The target is immunity protein 8 of a polymorphic toxin system from an unclassified Frondihabitans, possibly a single domain of it. The site spans helical surface, a short strand and a nearby loop, and the binder is a nanobody (VHH). All structures and binding outcomes here are computed, and none has been measured experimentally.

Target sequence: MTSQWTVQRFFDEIVPSAVLPAIATLLTPSERASVRIRIVDWEGADVSGETPIGENELMLEVTVLGEACGQYLFAPESVEEFERRFYNGLQDFISESTFGWGQLRGPVLPLSLDES

Starting nanobody: QVQLVESGGGLAKPGGSLRLSCVATGTGFSIYIAGWYRQAPGKDRELVAEIDNDGTTNYADSVKGRFTISRDDAKNAVYLQMSDLKSEDTAVYYCNILLIIRSRSRRPVDAYWGQGTRVTVSS

Numbering is sequential along each chain and follows no antibody scheme. In the starting model, the binder's CDR3 runs alongside the target strand, with backbone hydrogen bonds from V109 and A111 to target I37 and V35, respectively. Binder framework residues Y37 and L47 rest on target P29, and W113 on target A33. Each trial makes replacements in the parent, the best binder up to that point.

## Trial 1: I33T

Binder I33, in CDR1, only grazes target A24 and R32. With I33T, predicted binding falls below that of the parent, which is kept. The variant cannot be placed reliably on the target, and such light original contacts do not explain the loss.

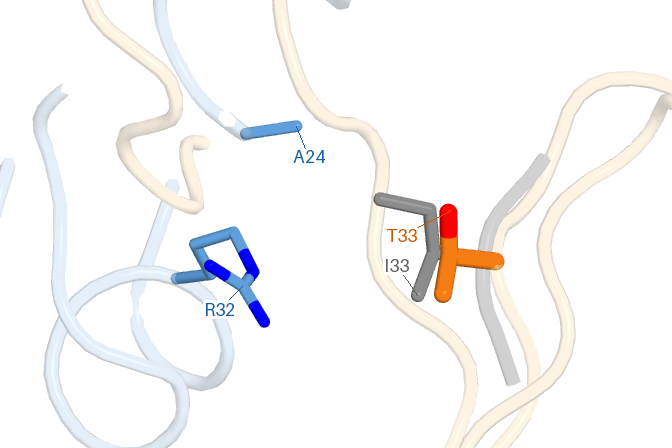
I33T overlaid on the parent's pose near target A24 and R32, with the old side chain gray, the new one orange and target residues blue. Only one of the repeated predictions is pictured each time, with dashes for its possible hydrogen bonds; the description keeps to bonds found in a majority of the models.

## Trial 2: E50L, D110E

Binder E50 (CDR2) and D110 (CDR3) form salt bridges with target R32 and R36, respectively. Modeling suggests that E50L with D110E loosens binding, and the pair is dropped. No dependable pose emerges. Leucine cannot pair with an arginine's charge, a plausible cost, but the longer acid at 110 may also contribute.

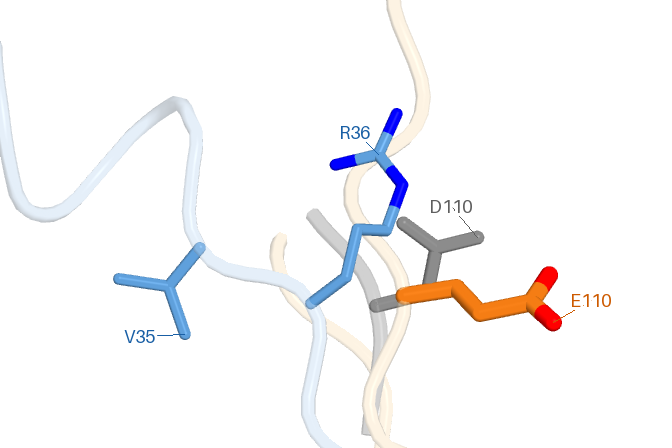
D110E beside target V35 and R36.

## Trial 3: S105G

Binder S105, in CDR3, brushes the target loop at V47, S48 and G49. S105G is predicted to make the nanobody bind no differently, so serine stays. Glycine holds no steady contact, suggesting that the serine side chain contributes little.

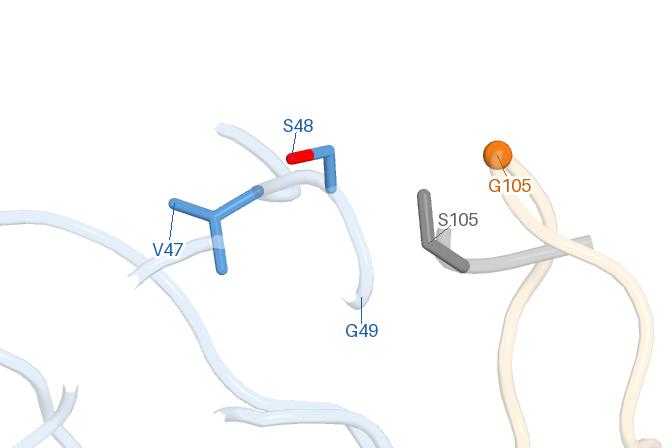
S105G near target V47, S48 and G49.

## Trial 4: Y32R, I100V, R107G

Binder Y32 (CDR1) and I100 (CDR3) both lie against target L20, while R107 (CDR3) sits near the like charge of target R36. Carrying Y32R, I100V and R107G, the binder is expected to bind worse than the parent. Its placement is uncertain. Poorer hydrophobic cover for L20 may outweigh any relief of charge repulsion.

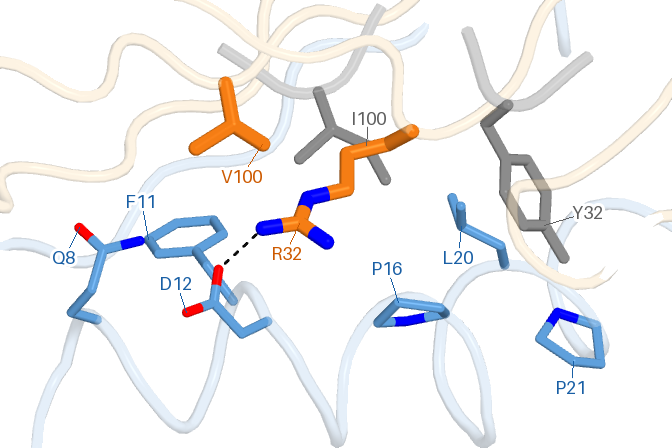
Y32R and I100V with target F11, P16, L20 and P21.

## Trial 5: I100L, S105T, V109I

Binder I100 touches target L20, V109 touches L20 and I37, and S105 skims the target loop. Predicted binding goes down with I100L, S105T and V109I, and no reliable complex results. Each replacement is conservative, so the packing around L20 may be sensitive to shape, although no single cause is isolated.

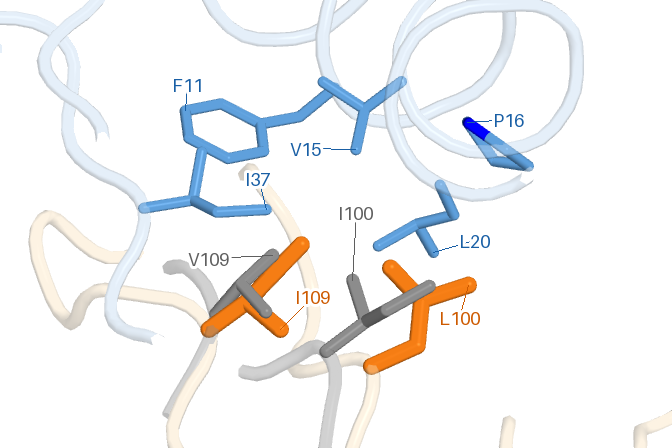
V109I and I100L with target F11, V15, L20 and I37.

## Trial 6: N96E, R102M, V109I

In the binder's CDR3, N96 rests on target A33, R102 just reaches Q8, and V109 meets L20 and I37. The calculation suggests that N96E, R102M and V109I together weaken binding. The new contacts cannot be assigned. V109I recurs from the previous trial, which casts suspicion on extra bulk there without establishing it as the cause.

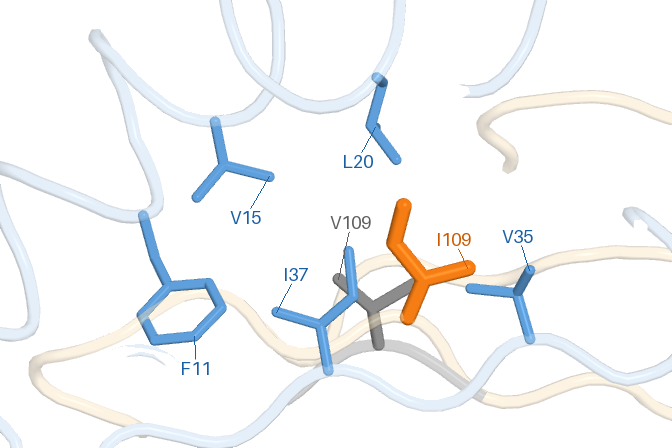
V109I overlaid on the parent's pose among target F11, V15, L20, V35 and I37.

## Trial 7: N96H, L98V, R107M

Binder N96 and L98 contact target A33 and V35, and binder R107 lies near target R36. N96H, L98V and R107M are predicted to make binding worse. The pose is unresolved. A ring at 96 or a shorter side chain at 98 could spoil the fit, masking any benefit of a neutral residue at 107.

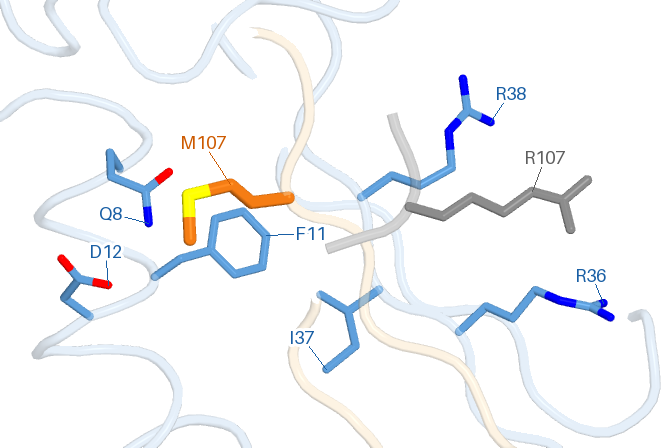
R107M overlaid on the parent's pose near target F11, R36, I37 and R38.

## Trial 8: A111Y

Binder A111 nestles against target A33 and S34 while its backbone bonds to V35. Carrying A111Y, the nanobody is computed to bind worse than the parent. It finds no well-defined pose, probably because a tyrosine ring does not fit where the two backbones approach so closely.

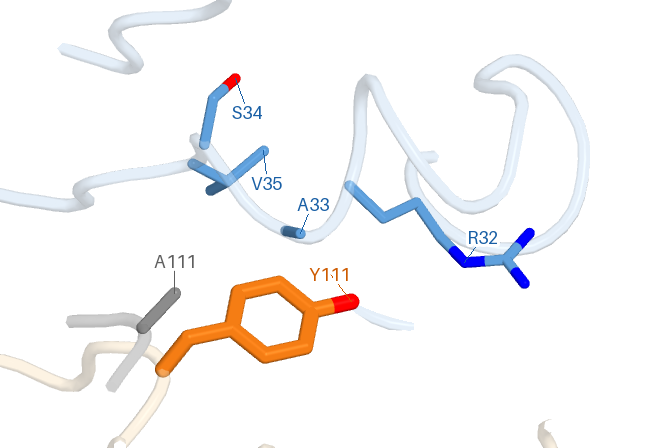
A111Y beside target R32, A33, S34 and V35.

## Trial 9: Y32H

The ring of binder Y32 leans on target L20. With Y32H, predicted binding declines, and the binder's position becomes uncertain. Histidine is smaller and more polar than tyrosine and likely makes a poorer partner for leucine.

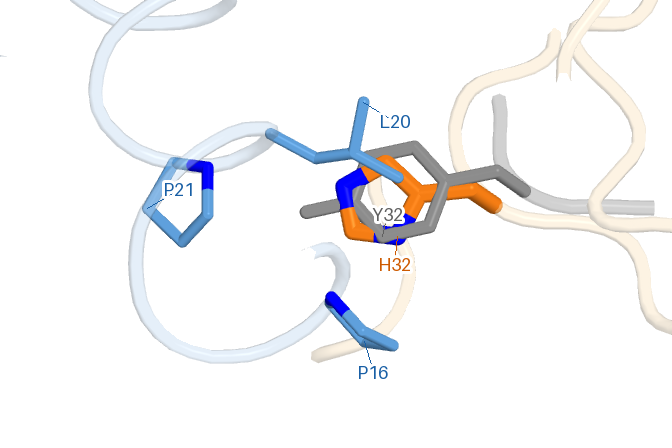
Y32H with target P16, L20 and P21.

## Trial 10: L98D, S105H

Binder L98 sits against target V35, and S105 lightly touches the target loop. Modeling suggests that L98D with S105H loosens binding, so the starting design remains the parent. No trustworthy pose is obtained. Burying a carboxylate against valine is a likely penalty, though an effect of the histidine cannot be excluded.

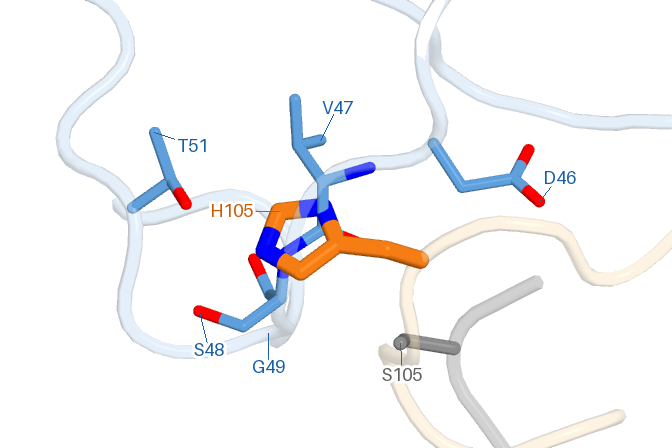
S105H overlaid on the parent's pose near target D46, V47, S48 and G49.

## Trial 11: S105E, R107Y

Binder S105 has only glancing contact with the target loop, and R107 holds its positive charge near target R36. S105E and R107Y are predicted to make the nanobody bind far better, and this variant becomes the parent.

Y107 lies against target R36, I37 and R38, whereas E105 has no stable contact. Binder W113 gains a hydrogen bond to the backbone of target A33, and binder R106 loses its packing against target D46. Exchanging repulsion for aromatic packing is a plausible explanation, but both replacements also lower the positive charge of CDR3, and their effects are not separated.

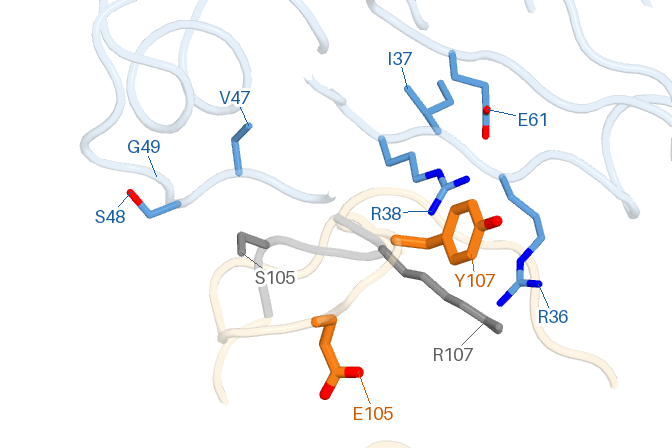
R107Y and S105E with target R36 to R38 and V47 to G49.

## Trial 12: Y32S, N96G, L98Y

Binder Y32 and L98 cover target L20 and V35, and in this parent N96 both touches target A33 and hydrogen-bonds to its backbone. Carrying Y32S, N96G and L98Y, the binder is expected to bind far worse, and the set is discarded. It cannot be positioned with confidence. Trimming two contacting side chains while enlarging a third probably leaves both gaps and crowding.

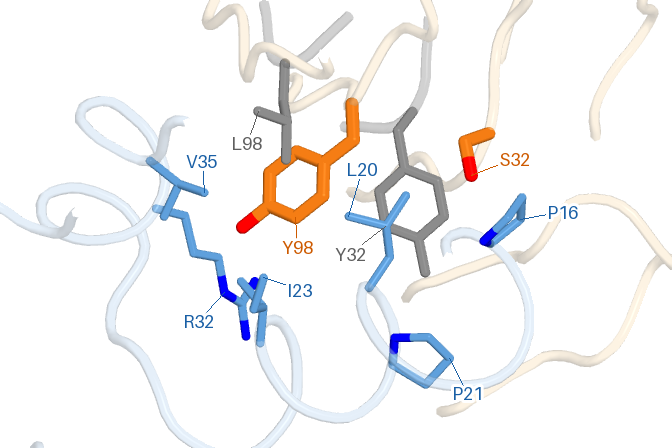
L98Y and Y32S with target L20, I23, R32 and V35.

## Trial 13: P108F

Binder P108, in CDR3, contacts target F11 and R38. With P108F, predicted binding rises, and the replacement is carried forward.

F108 itself only grazes target F11, I37 and R38. Its neighbor Y107, however, leaves target R36, I37 and R38 and settles against Q8, F11 and G49. The benefit may therefore be indirect: removing proline's backbone constraint could let the tyrosine reach a better seat between helix and loop.

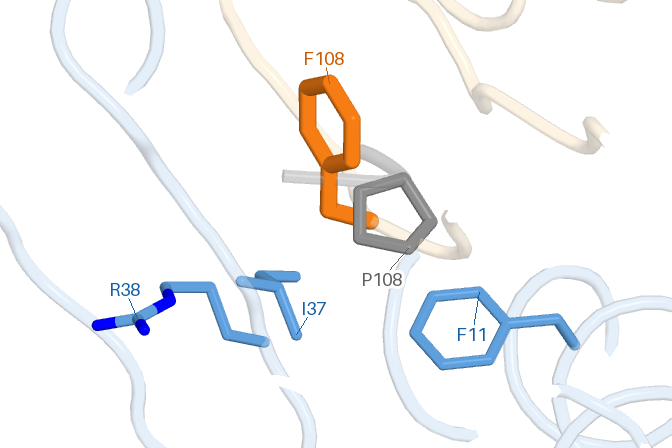
P108F beside target F11, I37 and R38.

## Trial 14: E105G

Binder E105 makes marginal contact with target V47. The modeled complex suggests that E105G leaves binding essentially unchanged, and the parent is kept. G105 forms a backbone hydrogen bond with target G49, and Y107 gains a hydrogen bond to target Q8. These bring no evident advantage, perhaps because they merely replace bonds to water.

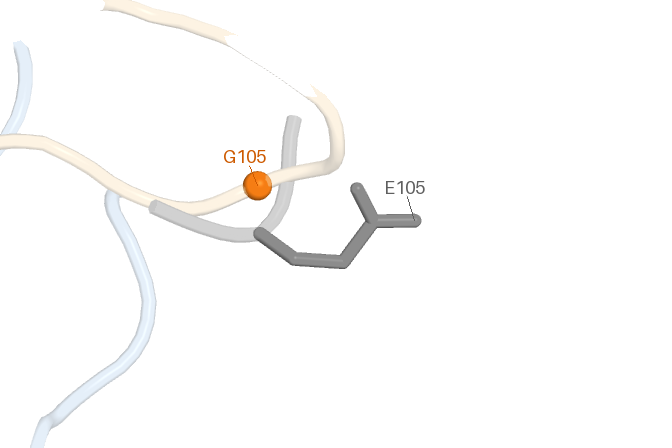
E105G, with no target residue near enough to be drawn.

## Trial 15: R102E, F108K, V109S

Binder R102 now forms a salt bridge with target D12 and a hydrogen bond to the backbone of F11. F108 brushes target F11, I37 and R38, and V109 rests on L20 and I37. R102E, F108K and V109S are predicted to make binding far worse and are not kept.

E102 has no lasting contact, and K108 meets target R38 with its charge close to R36. S109 keeps the backbone bond and touches target F11 and I37, but no longer L20. Binder L98 and A111 lose their packing against target V35 and S34, while R106 regains it against D46. Mismatched charges and reduced hydrophobic contact probably combine.

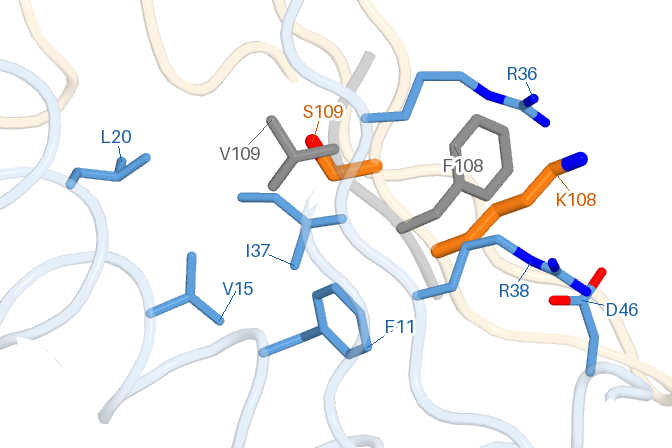
V109S and F108K with target F11, L20, R36, I37 and R38.

## Trial 16: R102A, Y107I

Binder R102 engages target D12 and F11, while Y107 lies against V7, Q8, F11 and G49. Carrying R102A and Y107I, the nanobody is computed to bind far worse than the parent.

A102 makes no steady contact, I107 keeps the tyrosine's partners except V7, and V109 loses target L20. New contacts from binder Y32, E105 and R106 to target P16, S48 and D46, respectively, do not compensate. The missing salt bridge and the missing ring may both matter.

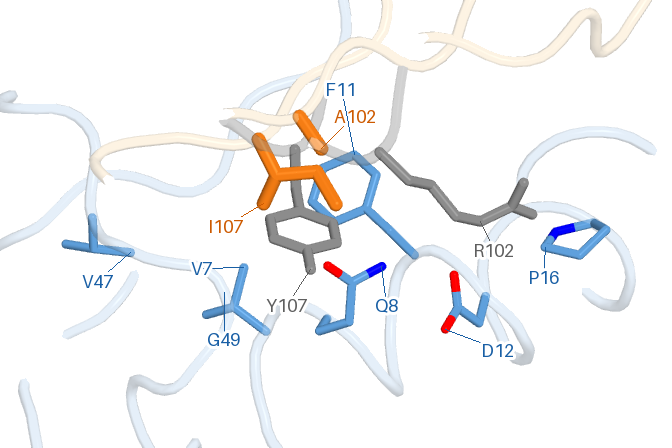
Y107I and R102A with target V7, Q8, F11, D12 and G49.

## Trial 17: Y107K

Binder Y107 spans target V7, Q8, F11 and G49. With Y107K alone, predicted binding drops, so tyrosine stays. Lysine still reaches Q8 and F11 but loses V7 and G49, suggesting that a broad ring fills this space better than a slender, charged chain.

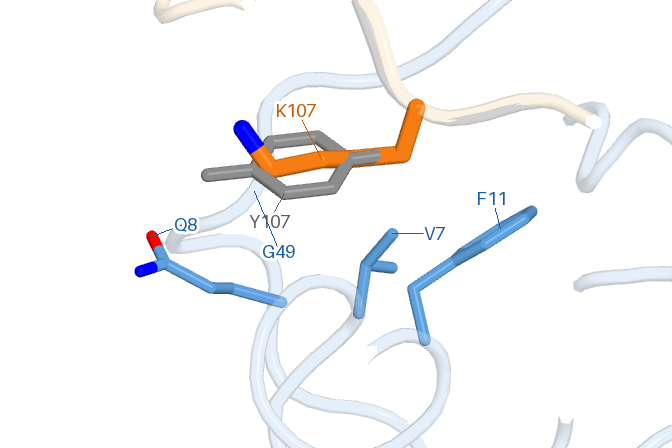
Y107K among target V7, Q8, F11 and G49.

## Trial 18: E50D

Binder E50 touches target P29 and forms a salt bridge with R32. The modeled complex suggests that E50D does not appreciably alter binding, and glutamate is retained. Aspartate keeps the salt bridge and gives up P29, so charge appears to matter more here than length.

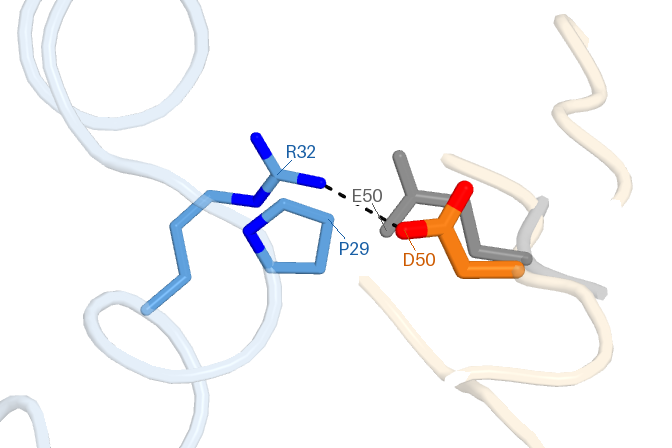
E50D beside target P29 and R32.

## Trial 19: D54G, E105G, D110A

Binder D54, in CDR2, has no stable target contact, E105 grazes target V47, and D110 forms a salt bridge with target R36. D54G, E105G and D110A are predicted to make the nanobody bind better, and all three are adopted.

G54 remains uninvolved, G105 skims the target loop, and A110 lies against R36. Binder Y107 gains a hydrogen bond to target Q8, and F108 settles onto target R38. E105G alone makes little difference in trial 14, so the gain seems to need at least one of the other replacements. CDR3 may seat better despite the lost salt bridge, but the contacts do not single out a cause.

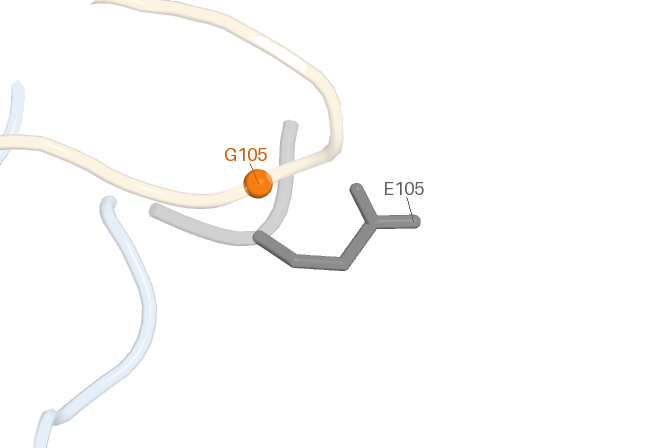
E105G, shown without target residues because none lies close enough.

## The resulting design

The best design is that of trial 19, which is predicted to bind far better than the start and has a confidently modeled interface. Its net replacements are D54G, S105G, R107Y, P108F and D110A.

Final nanobody: QVQLVESGGGLAKPGGSLRLSCVATGTGFSIYIAGWYRQAPGKDRELVAEIDNGGTTNYADSVKGRFTISRDDAKNAVYLQMSDLKSEDTAVYYCNILLIIRSRGRYFVAAYWGQGTRVTVSS

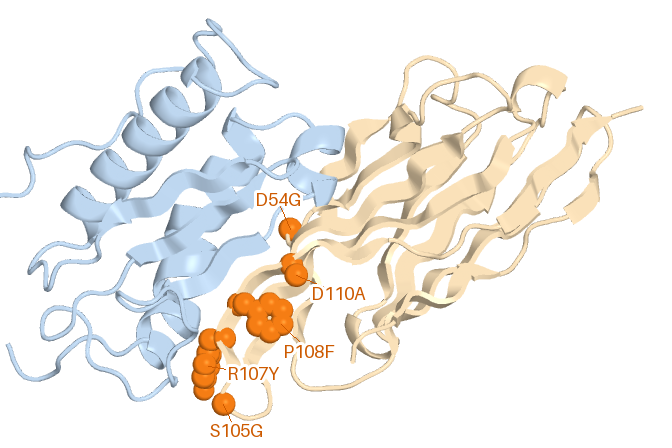
The whole final complex, with the target pale blue, the binder pale orange and side chains that differ from the start as orange spheres.

## What the target wants from a binder

The predictions favor a CDR3 whose backbone pairs with target I37 and V35, with valine at binder position 109 and a small side chain at 111. Around this pairing, binder Y32, I100 and L98 give hydrophobic cover to target L20 and V35, while N96 and the framework hold the helix bearing target P29 and A33. Among these positions, only 32 and 111 are tested singly.

They also favor an aromatic residue at binder 107, set against target V7, Q8, F11 and G49, with phenylalanine preferred to proline at 108. The charges that appear useful are an acid of either length at binder 50, facing target R32, and an arginine at 102, facing target D12, although each is removed only alongside other replacements. Binder R106 retains an untested salt bridge to target D46. Position 105 tolerates glycine, and the salt bridge from 110 appears dispensable.

The predictions argue against bulk at binder 111, smaller or more polar side chains over target L20 and V35, an acid facing target D12, and positive charge beside target R36.